The target was a leucine-rich repeat domain-containing protein from a Chlamydiota bacterium: MNINSIIKIWERIQNDYPRLLDYPDFTQLEDETCSAIIEKFDVWTKKNKDNISRLHLDILNLKYLPEAIGNLSKLECLWLGNNQISTLPETLGNLRNLKKLWLGNNPIGTLPENVEKFIKSIEEKD

The starting binder was a nanobody of 126 residues: QVQLQESGGGLVQAGGSLRLSCAASGNGFIILTDGWYRQAPGKERELVASITSDGTINYADSVKGRFTISRDNAKNTVYLQMNSLKPEDTAVYYCAAKILNYQTTPITRGSAYDYWGQGTQVTVSS

Predicted complex (target, then binder):
Amino acid sequence: MNINSIIKIWERIQNDYPRLLDYPDFTQLEDETCSAIIEKFDVWTKKNKDNISRLHLDILNLKYLPEAIGNLSKLECLWLGNNQISTLPETLGNLRNLKKLWLGNNPIGTLPENVEKFIKSIEEKD
Amino acid sequence: QVQLQESGGGLVQAGGSLRLSCAASGNGFIILTDGWYRQAPGKERELVASITSDGTINYADSVKGRFTISRDNAKNTVYLQMNSLKPEDTAVYYCAAKILNYQTTPITRGSAYDYWGQGTQVTVSS
């Protein structure tokens, strides 16, 4: 399990949205299990989803995008450029308000079918 | 960048058949629509057949029942099977694809664009 992506994302969110509630102490988070970190981020994203409309996650050396990003249903813009992401979680399709997605300079391989369909829907949005 | 390579044109007698192929090469893109267009001497280029990535097919009235468009997704290749050919089908046939290149272009409304092949001559003699 690689939890570094969750911690990097969560820290970037804190930098851009410093007034949201219940951020963890990131120094203590490093001592927790992978499953605990995943669960805590899932709960936190659900709690704060209505207050996050734009995420700049470029140039974070991310290896994957956690499924919990799909909880951020108010997200309109997502920048993922210049990372090491090879696939995208199927929960990305839950981002029904997404209007802009940047994936450039990632080693994206085969996209899951529902993710590919979701990406097409952004391009085709009226 | 994406390259479209056509093949299969030639000379055929009326009543005969030809199969055109158009292969798309490259990576980091999604094909939204494939199509075949034709341009006879002195005429405007016209749509012959199209197929969307979800399988929706459209034909020009003049070719319905005689021509069949199909795709091999594994090969990124679109085919046009032309049966019961008539002298009126004589034209240069072009493949075209509407393509979203997510390696180089942000995914947003209207970010896909058209790519064209170089054309292949089909001549139907009486």
């Amino acid at each position: 399990m690689n939890i570094n992506s969750i911690i990097k994302i969560w820290e970037r969110i804190q930098n851009d949205y410093p007034r949201l509630l219940d951020y963890p102490d990131f120094t203590q988070l490093e001592d927790e299990t992978c499953s605990a970190i995943i669960e805590k981020f899932d709960v936190w994203t659900k709690k704060n989803k209505d207050n996050i409309s734009r995420l700049h996650l470029d140039i974070l050396n991310l290896k994957y995008l956690p499924e919990a990003i799909g909880n951020l249903s108010k997200l309109e813009c997502l920048w993922l450029g210049n990372n090491q992401i090879s696939t995208l979680p199927e929960t990305l399709g839950n981002l029904r308000n997404l209007k802009k997605l940047w994936l450039g300079n990632n080693p994206i391989g085969t996209l899951p079918e529902n993710v590919e369909k979701f990406i097409k829907s952004i391009e085709e949005k009226d | 960048q994406v390259q479209l390579q056509e093949s299969g044109g030639g000379l055929v007698q009326a009543g005969g058949s030809l199969r055109l192929s158009c292969a798309a090469s490259g990576n980091g893109f999604i094909i939204l629509t494939d199509g075949w267009y034709r341009q006879a001497p002195g005429k405007e280029r016209e749509l012959v057949a199209s197929i969307t990535s979800d399988g929706t097919i459209n034909y020009a009235d003049s070719v319905k029942g005689r021509f069949t468009i199909s795709r091999d997704n594994a090969k990124n290749t679109v085919y046009l099977q032309m049966n019961s050919l008539k002298p009126e089908d004589t034209a240069v046939y072009y493949c075209a694809a509407k393509i979203l290149n997510y390696q180089t272009t942000p995914i947003t409304r209207g970010s896909a664009y058209d790519y064209w092949g170089q054309g292949t001559q089909v001549t139907v003699s009486s």

The site spanned target strands bearing Trp79 and Lys100 to Trp102, the neighboring loops, and a helical stretch from Glu116 to Glu124 near the end of the chain. The nanobody's CDR1 loop lay against the helix, while CDR3 reached across strand, loops and helix. Numbering is sequential along each chain and follows no antibody scheme.

Every structure and effect described here was computed, and none rests on a binding measurement. Each mutant carried substitutions in the binder and was compared with the reference, the best design up to that point.

## Mutant 1: Ile107Gln

Binder Ile107, in CDR3, formed a backbone hydrogen bond with target Leu101 and packed against Leu101, Leu103, Ile119 and Ile122. Its replacement by glutamine was predicted to be severely damaging, and no reliable complex emerged. A polar amide among these aliphatic side chains would probably give up its water without finding hydrogen-bonding partners.

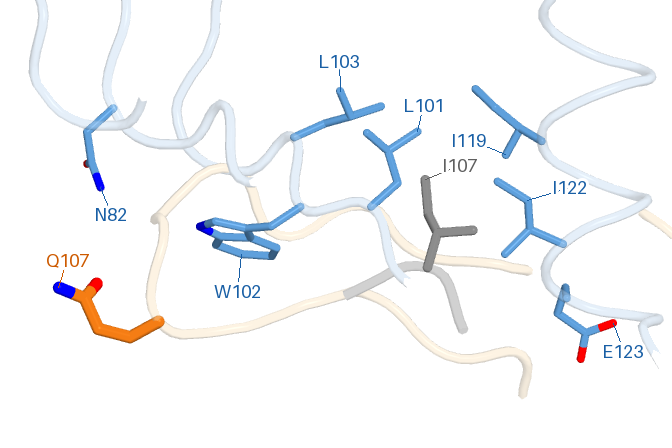
Ile107Gln overlaid on the reference pose near target Leu101, Leu103, Ile119 and Ile122, with the old side chain gray, the new one orange and target residues blue. Throughout, dashed lines are the polar contacts of just the one model drawn; some don't hold up in repeat predictions, and the text doesn't count them.

## Mutant 2: Tyr102Leu, Pro106Lys

In CDR3, Tyr102 rested on target Leu103, Ile108 and Leu111, and Pro106 on target Trp102. The double mutant was predicted to bind far worse, with no dependable placement on the target. Leucine may have covered less of the hydrophobic patch, or lysine may have been repelled by target Lys100; the two effects could not be separated.

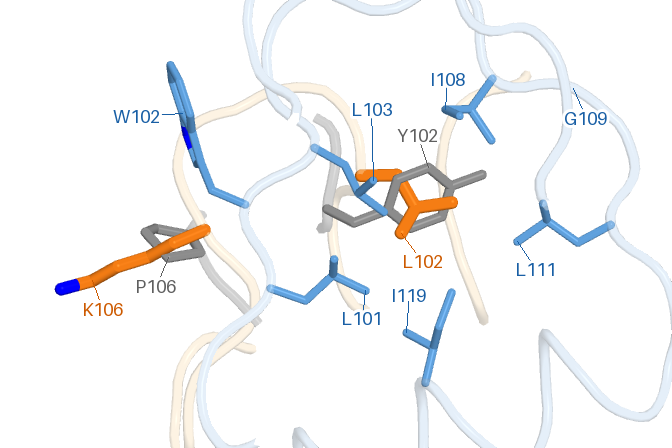
Tyr102Leu and Pro106Lys with target Trp102, Leu103, Ile108 and Leu111.

## Mutant 3: Ile30Leu, Pro106Glu

Ile30 of CDR1 lay against Glu116, Ile119 and Lys120 of the target helix, while binder Pro106 touched target Trp102. Together the substitutions were predicted to improve binding, and this mutant became the reference.

Leu30 kept the same helical partners. Glu106 retained the contact with target Trp102, added packing against Lys100 and hydrogen-bonded to Trp79. A carboxylate plausibly suited the indole NH and the nearby positive charge, although neither substitution was tested alone.

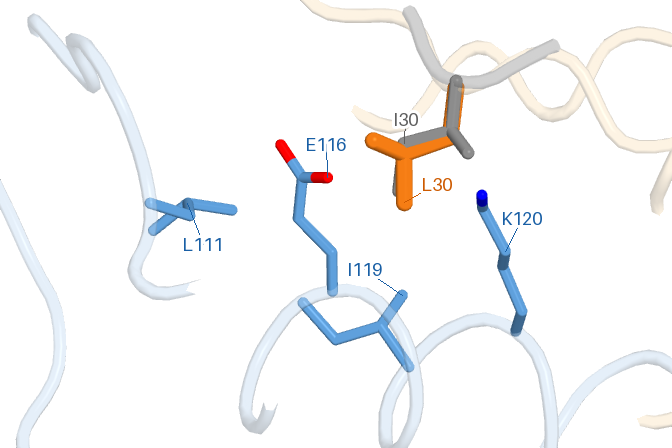
Ile30Leu beside target Glu116, Ile119 and Lys120.

## Mutant 4: Ser53Asp, Leu100Phe

Ser53 of CDR2 only grazed target Lys120 in the reference, and Leu100 of CDR3 packed against target Glu123. This pair scored far below the reference and left the binding geometry uncertain. Aspartate might have been expected to suit the lysine, but any such benefit was outweighed, perhaps because phenylalanine crowded the space around Glu123.

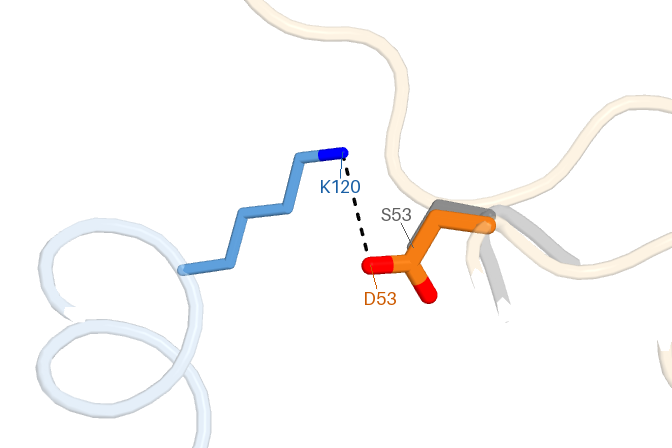
Ser53Asp near target Lys120.

## Mutant 5: Arg109Gly, Gly110Pro

Binder Arg109 hydrogen-bonded to the backbone of target Lys125 and leaned on Lys125 and Asp126. Its neighbor Gly110 made a main-chain hydrogen bond with target Glu123. Changing both was computed to be highly unfavorable, and no convincing pose was found. Glycine removed the side chain at 109, while proline, which is rigid and lacks an amide hydrogen, could have disrupted the backbone pairing.

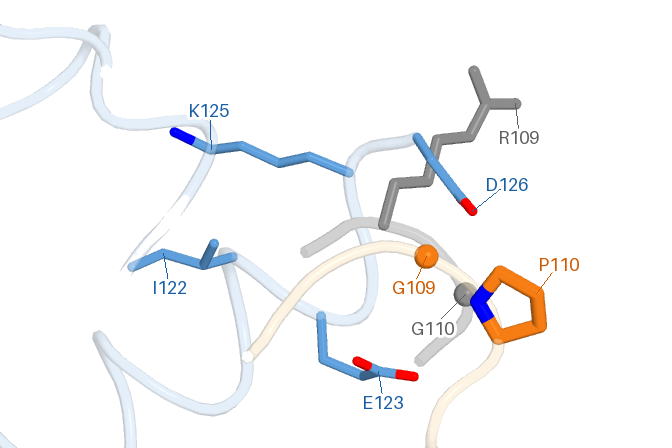
Arg109Gly and Gly110Pro with target Glu123, Lys125 and Asp126.

## Mutant 6: Leu32Arg, Tyr102Asn, Ile107Trp, Gly110Asn

Binder Leu32 packed against target Lys120 and Glu123, and Tyr102 against target Leu103 and Ile108. Ile107 occupied the aliphatic cluster around target Ile119, and Gly110 paired with the Glu123 backbone. The mutant was predicted to bind much worse and had no well-defined position. Tryptophan may have overfilled the cluster and asparagine lost the tyrosine's packing, but no single cause could be assigned.

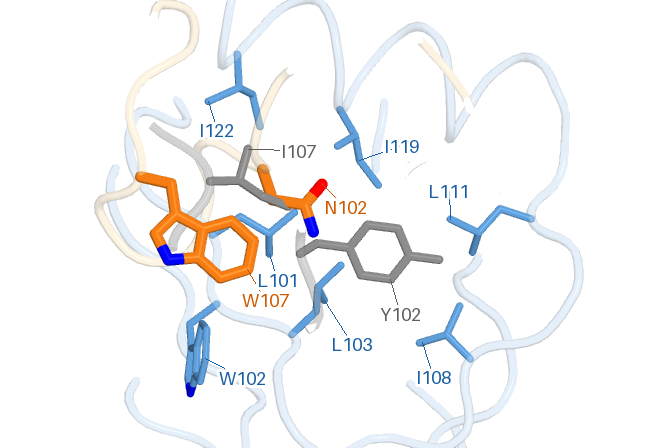
Ile107Trp and Tyr102Asn overlaid on the reference pose, with target Leu101, Leu103, Ile108, Ile119 and Ile122.

## Mutant 7: Ile31Tyr, Ala112Pro

Ile31 of CDR1 brushed target Lys120, whereas Ala112 of CDR3 packed on target Glu123 and hydrogen-bonded to it through its own backbone. The combination was predicted to impair binding greatly, leaving no trustworthy model of the complex. Proline cannot donate a backbone hydrogen bond, which offered a likely explanation, though the tyrosine may have contributed.

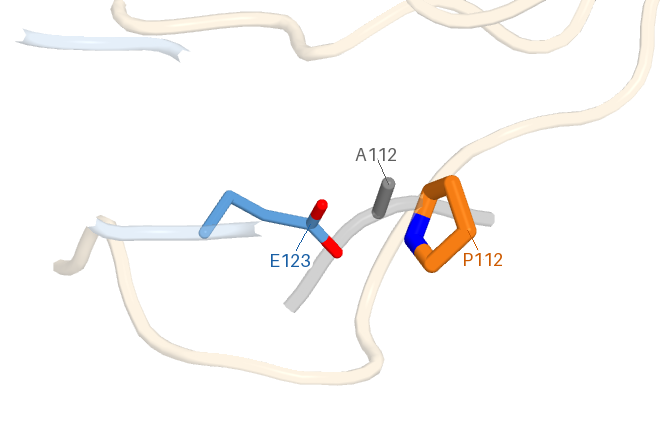
Ala112Pro beside target Glu123.

## Mutant 8: Leu32Phe, Lys98Arg, Glu106Pro, Tyr113Thr

Binder Leu32 contacted target Lys120 and Glu123, and Lys98 lightly touched Glu123. Glu106 engaged target Trp79, Lys100 and Trp102, while Tyr113 had no lasting partner. The set was predicted to be tolerated, scoring about level with the reference, and was not carried forward.

Phe32 extended its packing to target Glu124, Arg98 formed a salt bridge with Glu123, and the backbone of binder Ile31 bonded to Lys120. However, Pro106 kept only Trp102, and binder Leu100 lost its contact with Glu123. Gains and losses may have cancelled.

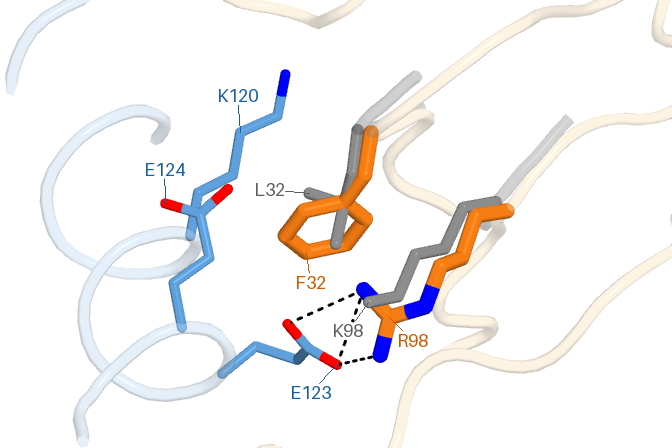
Leu32Phe and Lys98Arg with target Lys120, Glu123 and Glu124.

## Mutant 9: Leu30Arg

Binder Leu30 sat against target Glu116, Ile119 and Lys120. Arginine here was predicted to be very damaging, with no credible docked arrangement. Although Glu116 offered an opposite charge, the site apparently called for nonpolar packing on Ile119, and Lys120 may have repelled the guanidinium group.

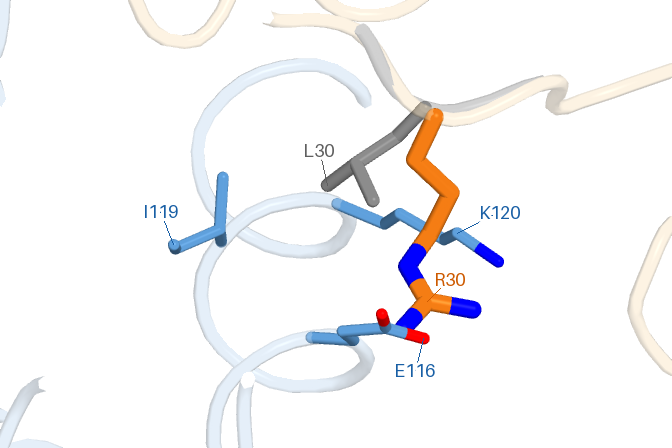
Leu30Arg overlaid on the reference pose, with target Glu116, Ile119 and Lys120.

## Mutant 10: Tyr102Glu, Glu106Gln

Binder Tyr102 covered target Leu103 and Ile108, and Glu106 bonded to target Trp79 while lying against Lys100 and Trp102. The mutant scored far below the reference, and its pose could not be established. Glutamine can still accept a hydrogen bond, and uncharged proline had been accommodated at 106. The likelier culprit was therefore the carboxylate placed on a hydrophobic patch at 102.

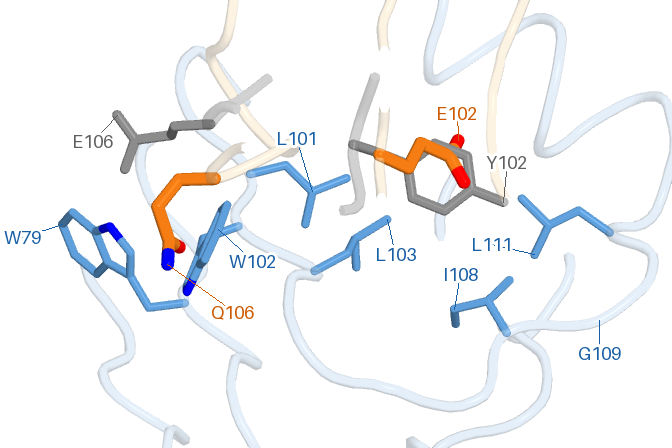
Tyr102Glu and Glu106Gln overlaid on the reference pose, with target Trp79, Trp102, Leu103 and Ile108.

## Mutant 11: Thr108Ile

Thr108 of CDR3 hydrogen-bonded to the backbone of target Lys99. Isoleucine was computed to be roughly neutral, and threonine was retained. The new side chain lost the bond and made only glancing contacts with target Lys99, Lys100, Ile122 and Glu123. Either the bond was worth little or these contacts compensated for it.

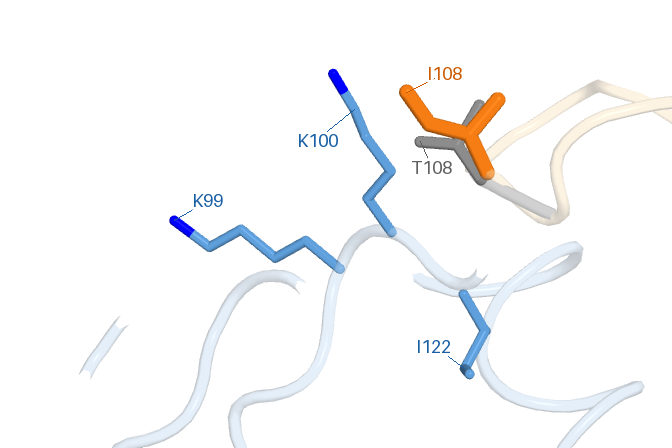
Thr108Ile with target Lys99, Lys100 and Ile122.

## Mutant 12: Leu30Ile, Leu32Phe, Leu100His, Ala112Ile

Binder Leu30 and Leu32 lay along the target helix between Glu116 and Glu123. Leu100 and Ala112 both packed on target Glu123, the alanine also bonding through its backbone. These substitutions were computed to be strongly unfavorable, and no reliable interface formed. Since Ile30 and Phe32 had each appeared in well-defined complexes, suspicion fell on His100 and Ile112, which may have disturbed the fit around Glu123.

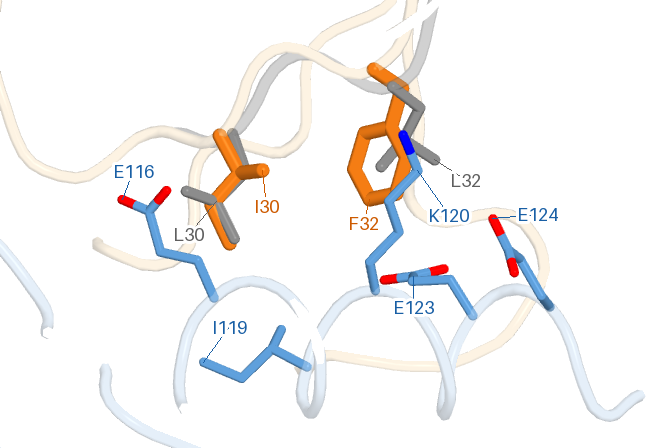
Leu30Ile and Leu32Phe along target Glu116, Ile119, Lys120, Glu123 and Glu124.

## Mutant 13: Leu30Phe, Leu32Ile, Thr105Leu, Gly110Asp

The two CDR1 leucines packed on the target helix, Thr105 of CDR3 skimmed target Trp102, and Gly110 held the backbone of target Glu123. The mutant was predicted to bind far worse, and its orientation remained unresolved. Aspartate at 110 brought a side chain and a negative charge toward the target's acidic end, a plausible liability, but the other substitutions could have shared responsibility.

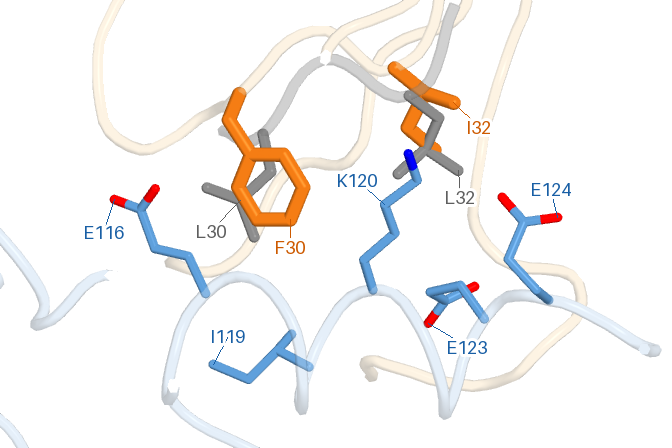
Leu30Phe and Leu32Ile with target Glu116, Ile119, Lys120 and Glu123.

## Mutant 14: Tyr102His, Gly110Ala

Binder Tyr102 packed on target Leu103 and Ile108, and Gly110 paired with the main chain of target Glu123. The two substitutions were predicted to impair binding severely, with no settled pose. Histidine offered a smaller, more polar ring, and even a methyl group at 110 may have obstructed the backbone's approach. Either could have been responsible.

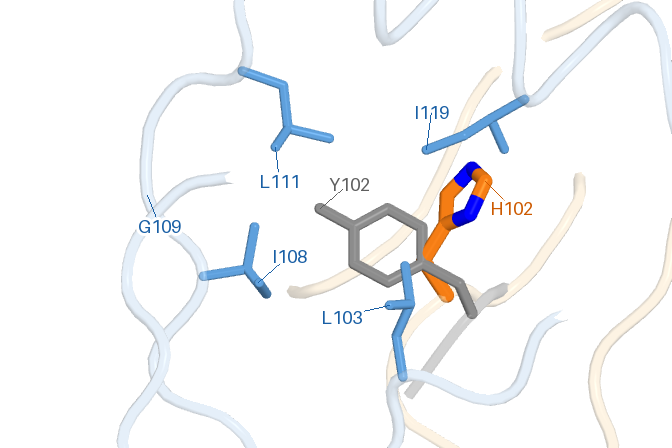
Tyr102His overlaid on the reference pose, with target Leu103, Ile108 and Leu111.

## Mutant 15: Leu32Phe, Arg109Tyr, Ser111Ala, Tyr113Thr

Binder Leu32 touched target Lys120 and Glu123, and Arg109 lay on target Lys125 and Asp126, bonding to the Lys125 backbone. Ser111 bonded to target Glu123 through its main chain, and Tyr113 made no persistent contact. This mutant scored above the reference and replaced it.

Phe32 again reached target Glu124, and the bond from the binder's Ile31 backbone to Lys120 reappeared. Tyr109 gave up the arginine's hydrogen bond but packed across Glu124, Lys125 and Asp126. Ala111 preserved its backbone bond, and Thr113 stayed out of contact. Broader aromatic packing may have explained the gain, though no substitution was isolated.

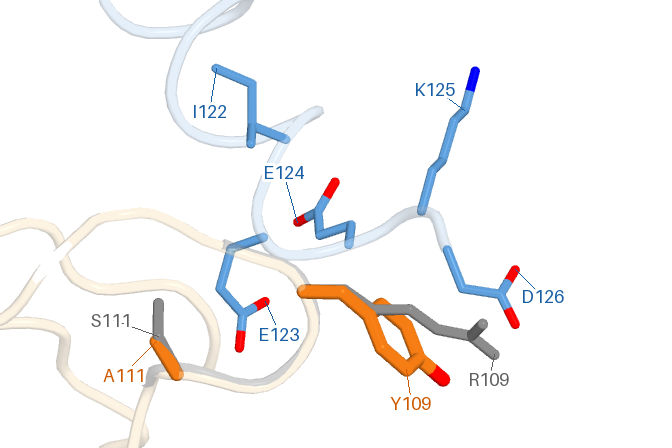
Arg109Tyr and Ser111Ala with target Glu123, Glu124, Lys125 and Asp126.

## Mutant 16: Thr33Lys

Thr33 of CDR1 had no consistent contact with the target. Lysine was predicted to be advantageous, and the mutant became the reference. Lys33 also lacked a steady partner, so contacts did not explain the result. Longer-range attraction to the target's acidic residues was one possibility.

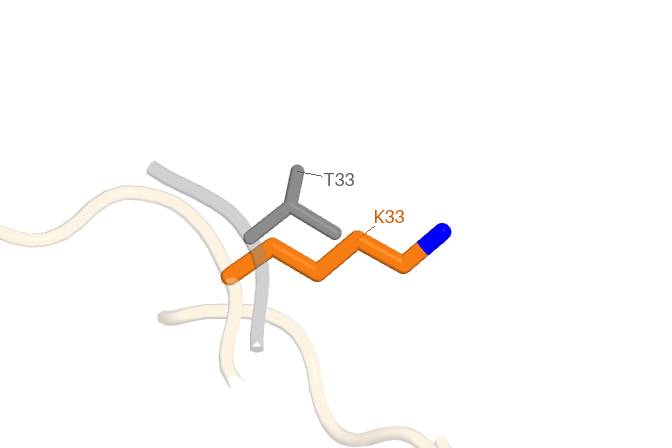
Thr33Lys, with no target residue close enough to be drawn.

## Mutant 17: Gln103Glu

Gln103 of CDR3 hydrogen-bonded to the backbones of target Asn105 and Asn106. Glutamate was predicted to leave binding about the same and was not adopted. It made only faint contacts with target Trp102, Gly104, Asn105 and Asn106, and binder Leu100 no longer packed on Glu123. The lost amide bonds apparently contributed little net stability.

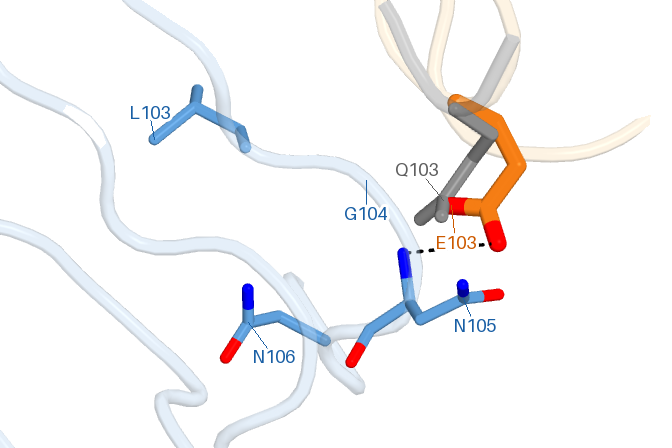
Gln103Glu beside target Leu103, Gly104, Asn105 and Asn106.

## Mutant 18: Leu30Tyr, Ser53Thr, Tyr109Gln, Gly110Ser

Binder Leu30 packed on target Glu116, Ile119 and Lys120, and Ser53 just reached Lys120. Tyr109 spanned target Glu124 to Asp126, while Gly110 bonded to the Glu123 backbone. The mutant was predicted to bind much worse and gave no dependable complex. Every replacement of Gly110 had accompanied such a result, suggesting a need for glycine's small size or flexibility, although it was never changed alone.

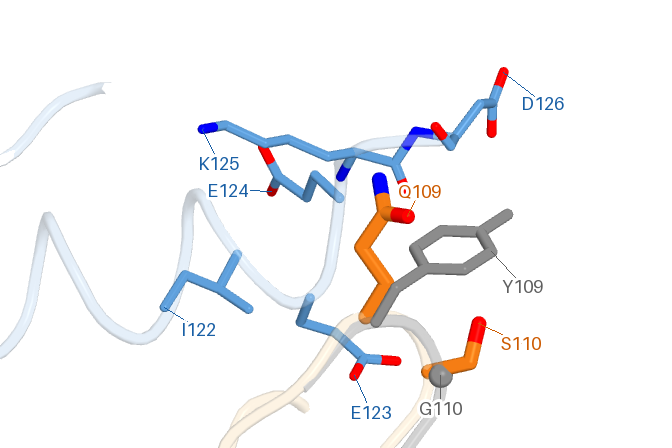
Tyr109Gln and Gly110Ser with target Glu123, Glu124, Lys125 and Asp126.

## The resulting design

The best design was mutant 16, which carried Ile30Leu, Leu32Phe, Thr33Lys, Pro106Glu, Arg109Tyr, Ser111Ala and Tyr113Thr. It was predicted to bind far better than the starting nanobody, with a confidently modelled interface.

Its sequence was: QVQLQESGGGLVQAGGSLRLSCAASGNGFLIFKDGWYRQAPGKERELVASITSDGTINYADSVKGRFTISRDNAKNTVYLQMNSLKPEDTAVYYCAAKILNYQTTEITYGAATDYWGQGTQVTVSS

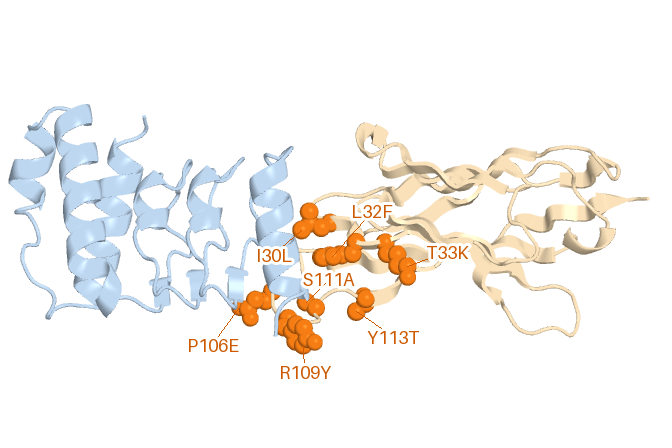
The whole final complex, with the target pale blue, the binder pale orange and side chains that differ from the start as orange spheres.

## What the predictions favored

The predictions favored nonpolar side chains on the target's hydrophobic surface: isoleucine at binder position 107 against target Leu101, Leu103, Ile119 and Ile122, an aliphatic residue at 30 against the helix, and tyrosine at 102 over target Leu103 and Ile108. Glutamine at 107 and arginine at 30 were each damaging alone, while the evidence for Tyr102 came from combined substitutions.

Target Glu123 appeared to be the polar anchor, held by the backbone of binder residues 110 to 112 and flanked by Leu100. The predictions favored keeping Gly110, Ala112 and Leu100. Mutants with proline or larger residues at 110 or 112, or a ring at 100, all scored poorly, though always alongside other changes.

Around this core, the improved designs carried glutamate at binder position 106 near target Trp79 and Lys100, aromatic rings at 32 and 109 along the target's charged end, and lysine at 33. Only the lysine was shown to help on its own. Binder positions 103 and 108 were more permissive, each losing its hydrogen bonding with little predicted effect.